The target is a YopX family protein from Clostridium.

Target sequence: MKAKDFTLKVVNEIEDNNFEILNFKPYMSYESFIGCILGGAEILRPTGITDVGGDMIYENYIIEVEELIGDKRKYKCIVQYNDSKARFEAKEIRKDMKYIHVFEILNSLCKLKIIGNIYQNPKLLK

Starting nanobody, numbered sequentially along the chain: EVQLLESGGGLVQPGGSLRLSCAASGRTSSIKNVGWFRQAPGKGREFVATIRKLDGSTYYGDSVKGRFTISRDNSKNTAYLQMNSLRAEDTAVYYCAAGGLYVIYEDDPEEYAYWGQGTQVTVSS

The two are predicted to dock like this:
Amino acid sequence: MKAKDFTLKVVNEIEDNNFEILNFKPYMSYESFIGCILGGAEILRPTGITDVGGDMIYENYIIEVEELIGDKRKYKCIVQYNDSKARFEAKEIRKDMKYIHVFEILNSLCKLKIIGNIYQNPKLLK
Amino acid sequence: EVQLLESGGGLVQPGGSLRLSCAASGRTSSIKNVGWFRQAPGKGREFVATIRKLDGSTYYGDSVKGRFTISRDNSKNTAYLQMNSLRAEDTAVYYCAAGGLYVIYEDDPEEYAYWGQGTQVTVSS
């Protein structure tokens, strides 16, 4: 992994329910990064997997999934890290049933497209 | 590393009201949802209500919709459950629960990583 590929995403609340996502790389201002962490800002983990446009998918991103085989469904998921199983998962955004995918397997079978995140795009969760 | 403390339980007559509180301490910045579940003797845990920290949205179980209201006070790291028009079937131990992830499946207790000890609510004529 090269240093330029190590980008941390930090969730910064500007005002009530108004969020920005800051990009921090290891070679940038260390003082600003530590100030965010000491202030309790959330850090988003990269999954190591890119979407169809080549953009890195991070935890708490919302993705559109297009299945290429089987029922050929198209749906939205939230990307989350499961600490107890030490893996990323994609949870379908739906009310009628619970459906959780192992993220690596989902990526191997489907086209993934970033469509937002839970902080800036809450309407995608409804 | 998150601790939840319920308070406000007790004995109340049918038709009465009660307000439960859930105070969170520890690493409270990791909390994304706070909710309430209840368990009557010999039954499984039933989803009551949840509120999302991020946007304030609320969800209720069908049996309490219209009678119970969940709210939160961000400055106090405290969630509240206002219970109105109480009935005998509302008698249960009420548990506060908190999720460290954005909770998609609101009524699933596996979505909630942290749990309080419970507070007894008894509705008797």

All structures and outcomes here are computed predictions, not measurements.

Are the nanobody mutations Y102S and I104V predicted to strengthen or weaken binding? To weaken it, so the starting sequence remains the working design until a candidate beats it. In the binder's CDR3 loop, Tyr102 packs against target Ile78, Ile118 and Leu125 and makes a backbone hydrogen bond to Gln80, while Ile104 also rests on Ile78. Both replacements are smaller and probably cover this hydrophobic patch less well, though the candidate has no reliable pose to confirm it.

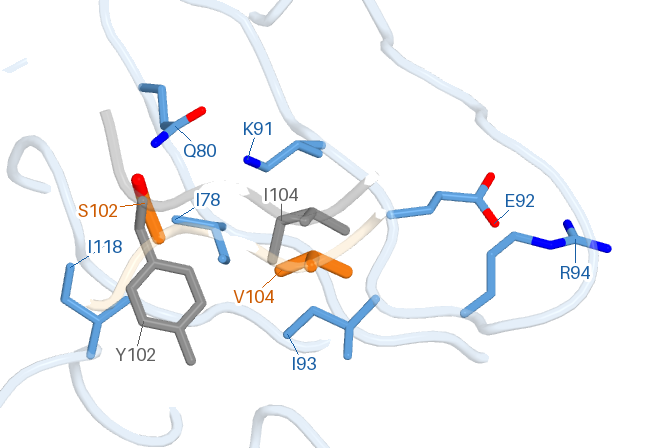
Y102S and I104V near target Ile78, Gln80 and Ile118, with old side chains gray, new ones orange and target residues blue. Throughout, dashed lines are the polar contacts of just the one model drawn; the description keeps to bonds found in a majority of the models.

Is predicted binding impaired by L101G, Y102H and Y105P? Yes, severely. Binder Leu101 lies against target Gln80, and binder Tyr105 packs on Lys91, Lys98 and Ile100 while hydrogen bonding to the backbone of Glu92 and Tyr99. The new placement is uncertain, but glycine and proline could both remove those contacts and reshape CDR3.

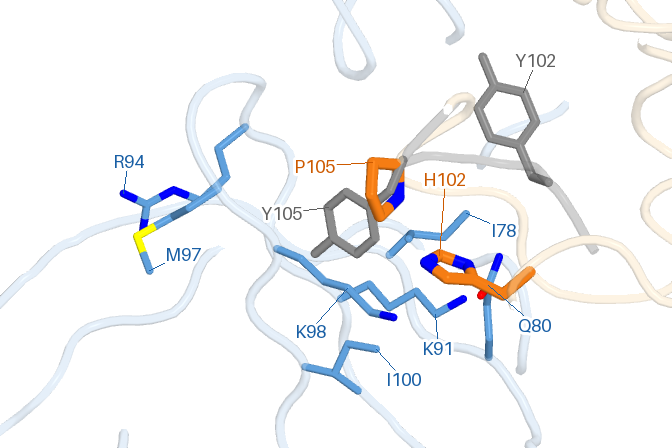
Y102H and Y105P, laid onto the earlier design's pose, with target Ile78, Gln80, Lys91 and Lys98.

Would Y105W with D108A be expected to hold the target more firmly than the working design does? No, about as firmly, and neither mutation is kept. Binder Trp105 retains the tyrosine's packing partners, adds target Lys95 and hydrogen bonds to the backbone of Arg94 instead. Binder Ala108 gives up the salt bridge to target Lys98, while binder Tyr102 and Ile104 gain contacts with Lys91. Gains and losses may cancel.

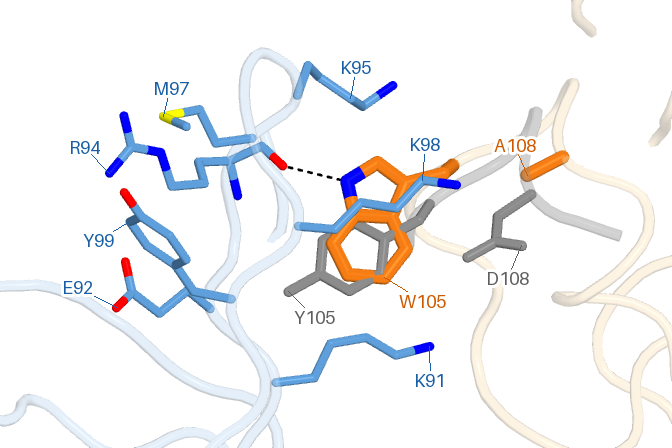
Y105W and D108A with target Lys91, Arg94, Lys95 and Lys98.

Do S29V and Y102W raise or lower predicted affinity? They lower it sharply. Binder Ser29, in CDR1, only grazes target Gly40, so suspicion falls on the more engaged position 102. Tryptophan may be too bulky beside target Ile78 and Ile118, although no dependable pose shows a clash.

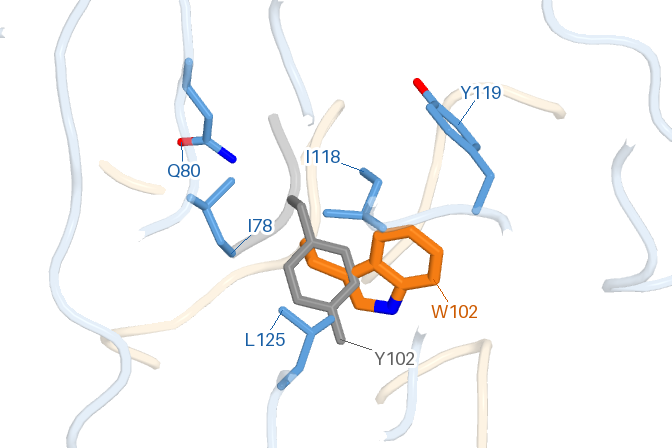
Y102W with target Ile78, Gln80, Ile118 and Leu125.

Does modelled binding suffer with L54M and I104M? Yes, badly. Binder Leu54, in CDR2, sits against target Phe19, Ile118 and Tyr119, and binder Ile104 against Ile78. Methionine's contacts cannot be assigned here. It is also hydrophobic, but its flexible, unbranched chain may fit one or both sites less snugly.

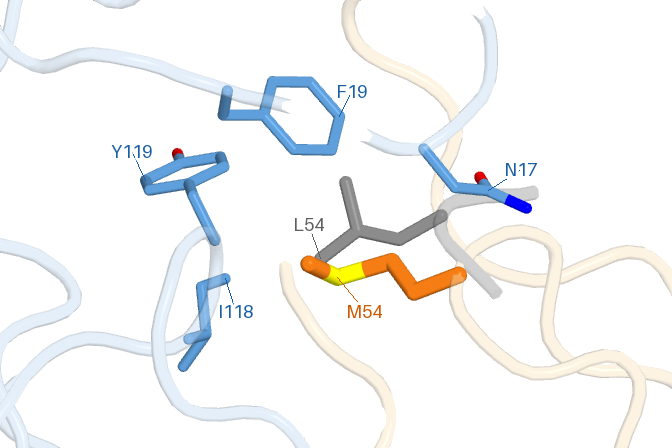
L54M with target Phe19, Ile118 and Tyr119.

Do E106D and D108R give a firmer predicted grip than the working design has? No, a far looser one. Binder Glu106 and Asp108 form salt bridges with target Lys95 and Lys98. One mutation shortens an acid, and the other puts positive charge where it would face lysines. Repulsion is plausible, but the modelled complex is too uncertain to show it.

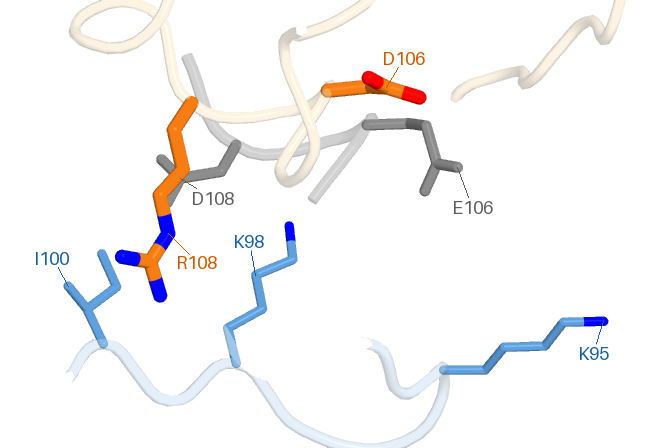
D108R and E106D with target Lys95, Lys98 and Ile100.

Is the candidate with S57L, L101R and Y105H predicted to bind more strongly or more weakly? Much more weakly, with no convincing pose. Binder Ser57 has no steady target contact to lose. Arginine brings length and charge to the site beside target Gln80, and histidine may be too short to reproduce the hydrogen bonds of binder Tyr105.

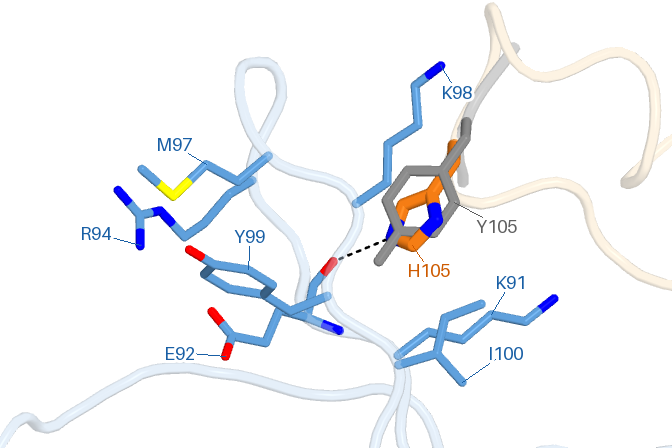
Y105H with target Lys91, Glu92, Lys98 and Tyr99.

Is binding expected to be impaired by I104V and E106D? Yes, it is. Binder Val104 still packs on target Ile78 and also touches Lys91, but binder Asp106 loses the salt bridge to Lys95. The shorter acid apparently cannot reach, which may explain the decline, although valine's smaller surface could contribute.

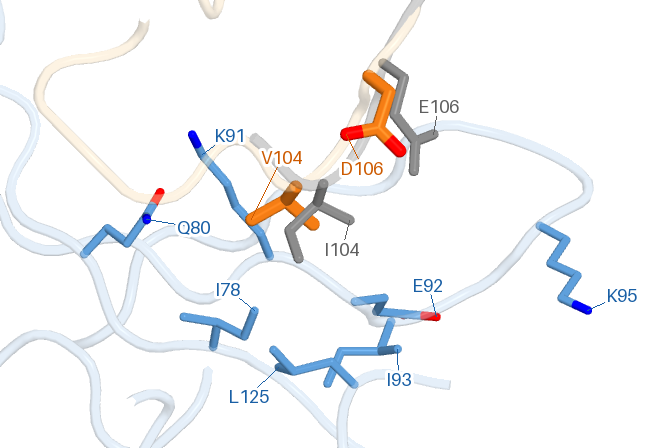
I104V and E106D with target Ile78, Lys91 and Lys95.

Is the target held more firmly in the prediction with S29R, Y102W and Y105Q? No, less firmly. Both binder tyrosines are replaced, and glutamine has no ring to lay against target Lys91 and Lys98. Without a trustworthy pose, it is unclear why the loss is milder than in the earlier Y102W candidate.

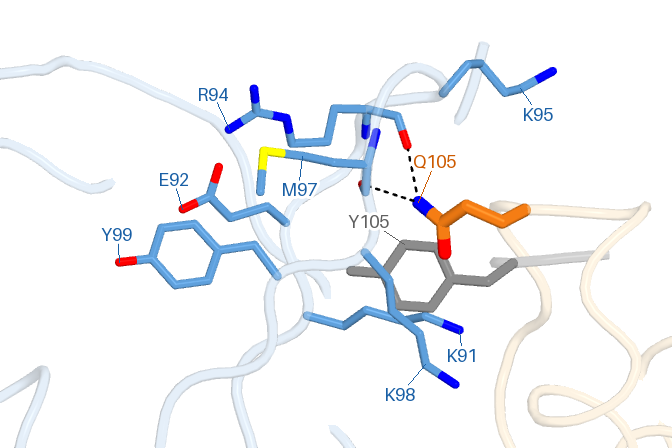
Y105Q with target Lys91, Glu92, Lys98 and Tyr99.

Should N33A, Y102H and I104V strengthen or weaken computed binding? They weaken it greatly, leaving the placement in doubt. Binder Asn33, in CDR1, makes no lasting target contact, though it could support the loops. The other two mutations put a more polar ring and a smaller side chain where the working design covers target Ile78, probably a poor trade.

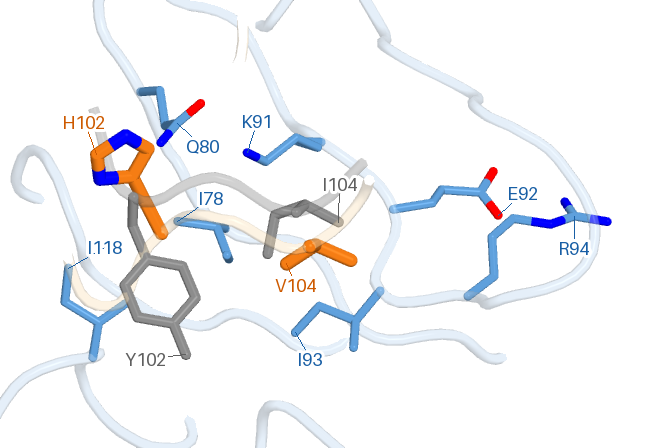
Y102H and I104V with target Ile78, Gln80 and Ile118.

Do L101R and Y105L harm predicted binding? Yes, heavily. Leucine cannot make the side-chain hydrogen bonds that binder Tyr105 forms with the target backbone. Arginine beside target Gln80 also features in a second large loss, but with no reliable pose, neither mutation can be singled out.

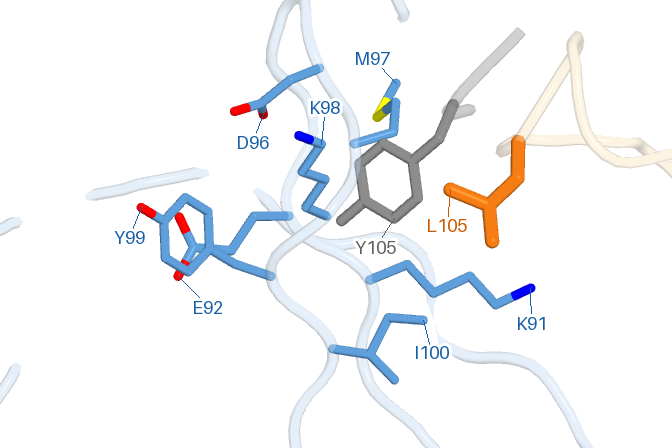
Y105L with target Lys91, Glu92, Lys98 and Ile100.

Would L101V and Y102L be expected to hold the target more firmly than the working design does? Yes, and this candidate becomes the working design. Binder Val101 still packs on target Gln80, and Leu102 keeps the contacts with Ile78, Ile118 and Leu125 and the backbone bond to Gln80. Binder Ile104 gains packing on Lys91. The hydrophobic patch evidently does not require a ring, and the smaller pair may let CDR3 settle better.

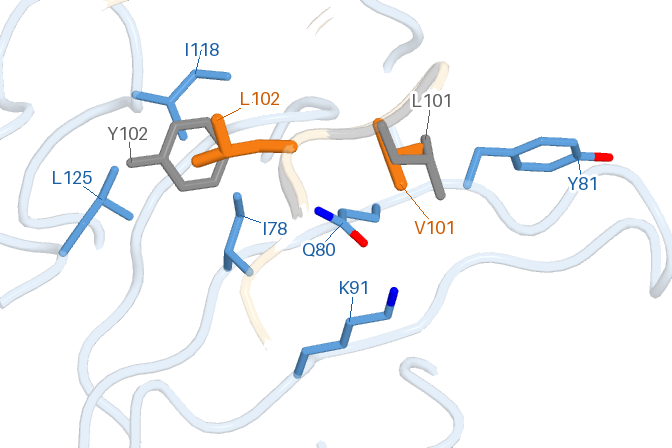
Y102L and L101V with target Ile78, Gln80, Ile118 and Leu125.

Are Y105F and D108G predicted to strengthen or weaken binding? To weaken it drastically, with no settled pose. Phenylalanine lacks the hydroxyl that binder Tyr105 offers the target backbone, while glycine removes the salt bridge to target Lys98 and may loosen the loop. Since D108A was tolerated alongside tryptophan, the lost charge alone seems an incomplete explanation.

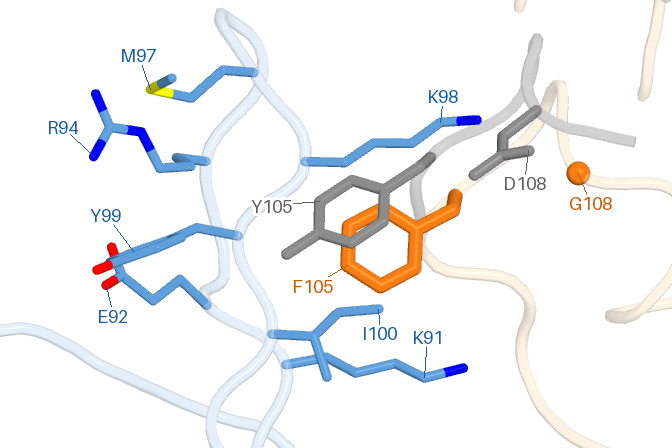
Y105F and D108G with target Glu92, Lys98 and Tyr99.

Is modelled binding impaired by R52M, Y59L and L102F? Yes, severely. In the binder's CDR2, Arg52 merely brushes target Leu125 and Tyr59 has no steady contact. Phenylalanine at 102 resembles the tyrosine that was accommodated there, so the known contacts do not explain the loss, and the new pose is too uncertain to help.

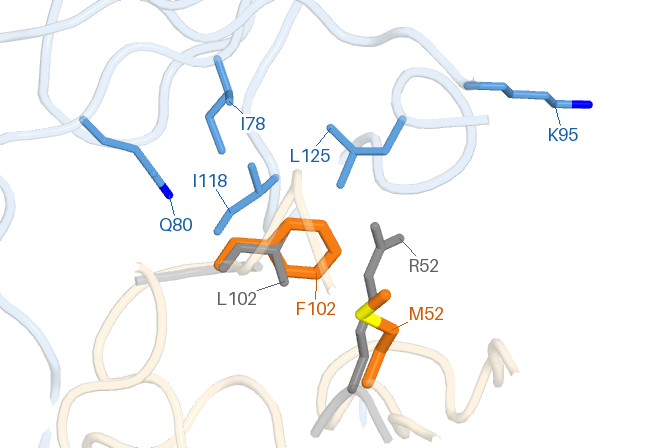
L102F and R52M with target Ile78, Ile118 and Leu125.

Do L102H, Y105Q and E111D tighten the predicted hold on the target? No, they loosen it greatly, and the complex becomes uncertain. Histidine is a more polar partner for the target's hydrophobic patch, glutamine removes the ring at binder position 105, and aspartate shortens the acid that pairs with target Lys91. Any of these could contribute.

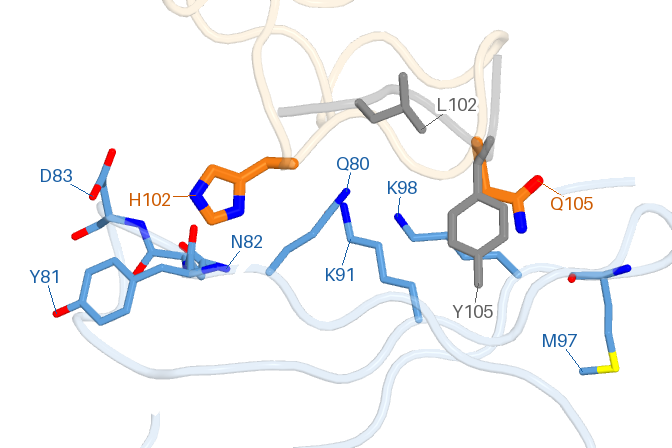
Y105Q and L102H, laid onto the earlier design's pose, with target Gln80, Lys91 and Lys98.

Do L54I, D55Y and V101N raise or lower predicted affinity? They raise it, and all three enter the working design. Binder Ile54 keeps leucine's partners, target Phe19, Ile118 and Tyr119. Where binder Asp55 had no steady contact, tyrosine packs on target Asn17, Phe19 and Pro122 and hydrogen bonds with Asn17 and the backbone of Tyr119. Binder Asn101 still lies against target Gln80 and adds a hydrogen bond to the backbone of Tyr81. These additions seem to outweigh binder Lys32 losing contact with Tyr119, though the credit cannot be divided.

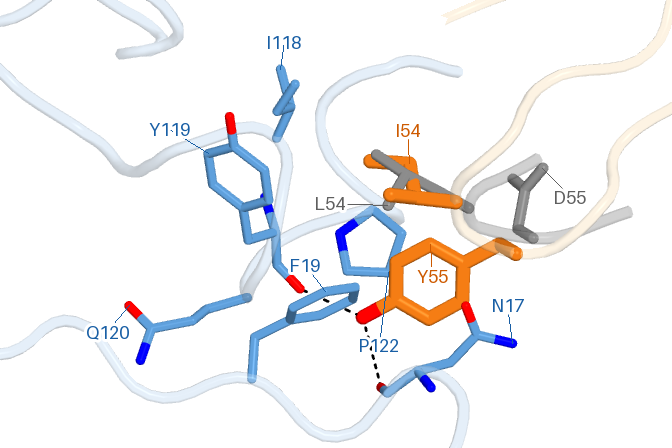
L54I and D55Y with target Asn17, Phe19, Tyr119 and Pro122.

Is predicted binding impaired by G99A and L102Y? Not at all; it is enhanced, and both are kept. Binder Ala99 has no steady target contact but may stiffen CDR3. The restored Tyr102 sits differently, leaving target Ile78 and Leu125 to pack on Glu42, Asn60 and Tyr119, while keeping Ile118 and the backbone bond to Gln80. It also hydrogen bonds to Glu42, which binder Lys32 now touches without its former salt bridge. The best residue at 102 may depend on its neighbors.

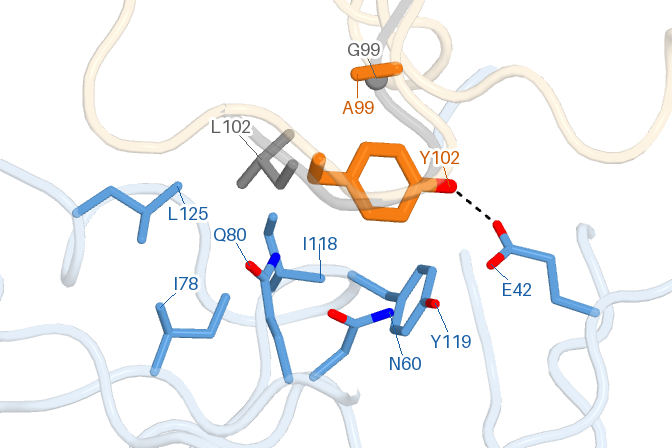
L102Y and G99A with target Glu42, Asn60, Ile118 and Tyr119.

This working design is the best overall, with a confidently modelled interface and far stronger predicted binding than the start, from which it differs by L54I, D55Y, G99A and L101N.

Final sequence: EVQLLESGGGLVQPGGSLRLSCAASGRTSSIKNVGWFRQAPGKGREFVATIRKIYGSTYYGDSVKGRFTISRDNSKNTAYLQMNSLRAEDTAVYYCAAAGNYVIYEDDPEEYAYWGQGTQVTVSS

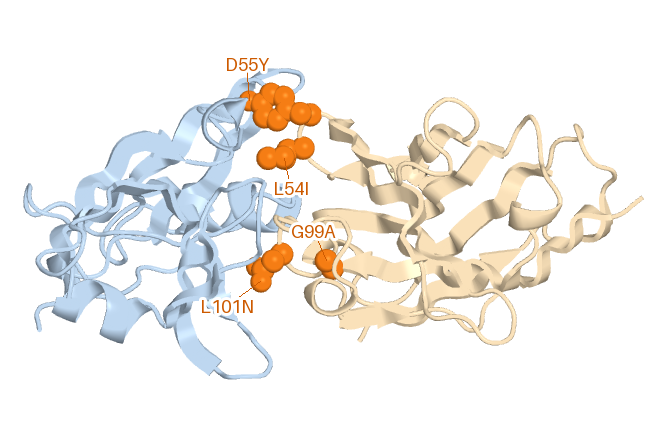
The final complex, with the target pale blue, the binder pale orange and side chains that differ from the start as orange spheres.

The predictions favor branched hydrophobic side chains at binder position 54, against target Phe19, Ile118 and Tyr119, and at 104, against Ile78. They favor tyrosine at 55, extending the interface to target Asn17 and Pro122, and a compact residue at 101, with asparagine able to bond to the target backbone. Position 102 suits leucine or tyrosine against target Ile118. Position 105 appears to need a large ring that can donate a hydrogen bond, as tyrosine and tryptophan do. Acidic residues complement the target's lysines, with binder Asp108 and Glu110 finally pairing with Lys98, and Glu111 with Lys91.

The predictions disfavor candidates with shortened CDR3 acids, arginine at 101 or 108, glycine or proline at CDR3 contact positions, methionine at 54 and 104, or serine, histidine, phenylalanine or tryptophan at 102. Because every mutation came with others, these are warnings about combinations more than verdicts on single residues.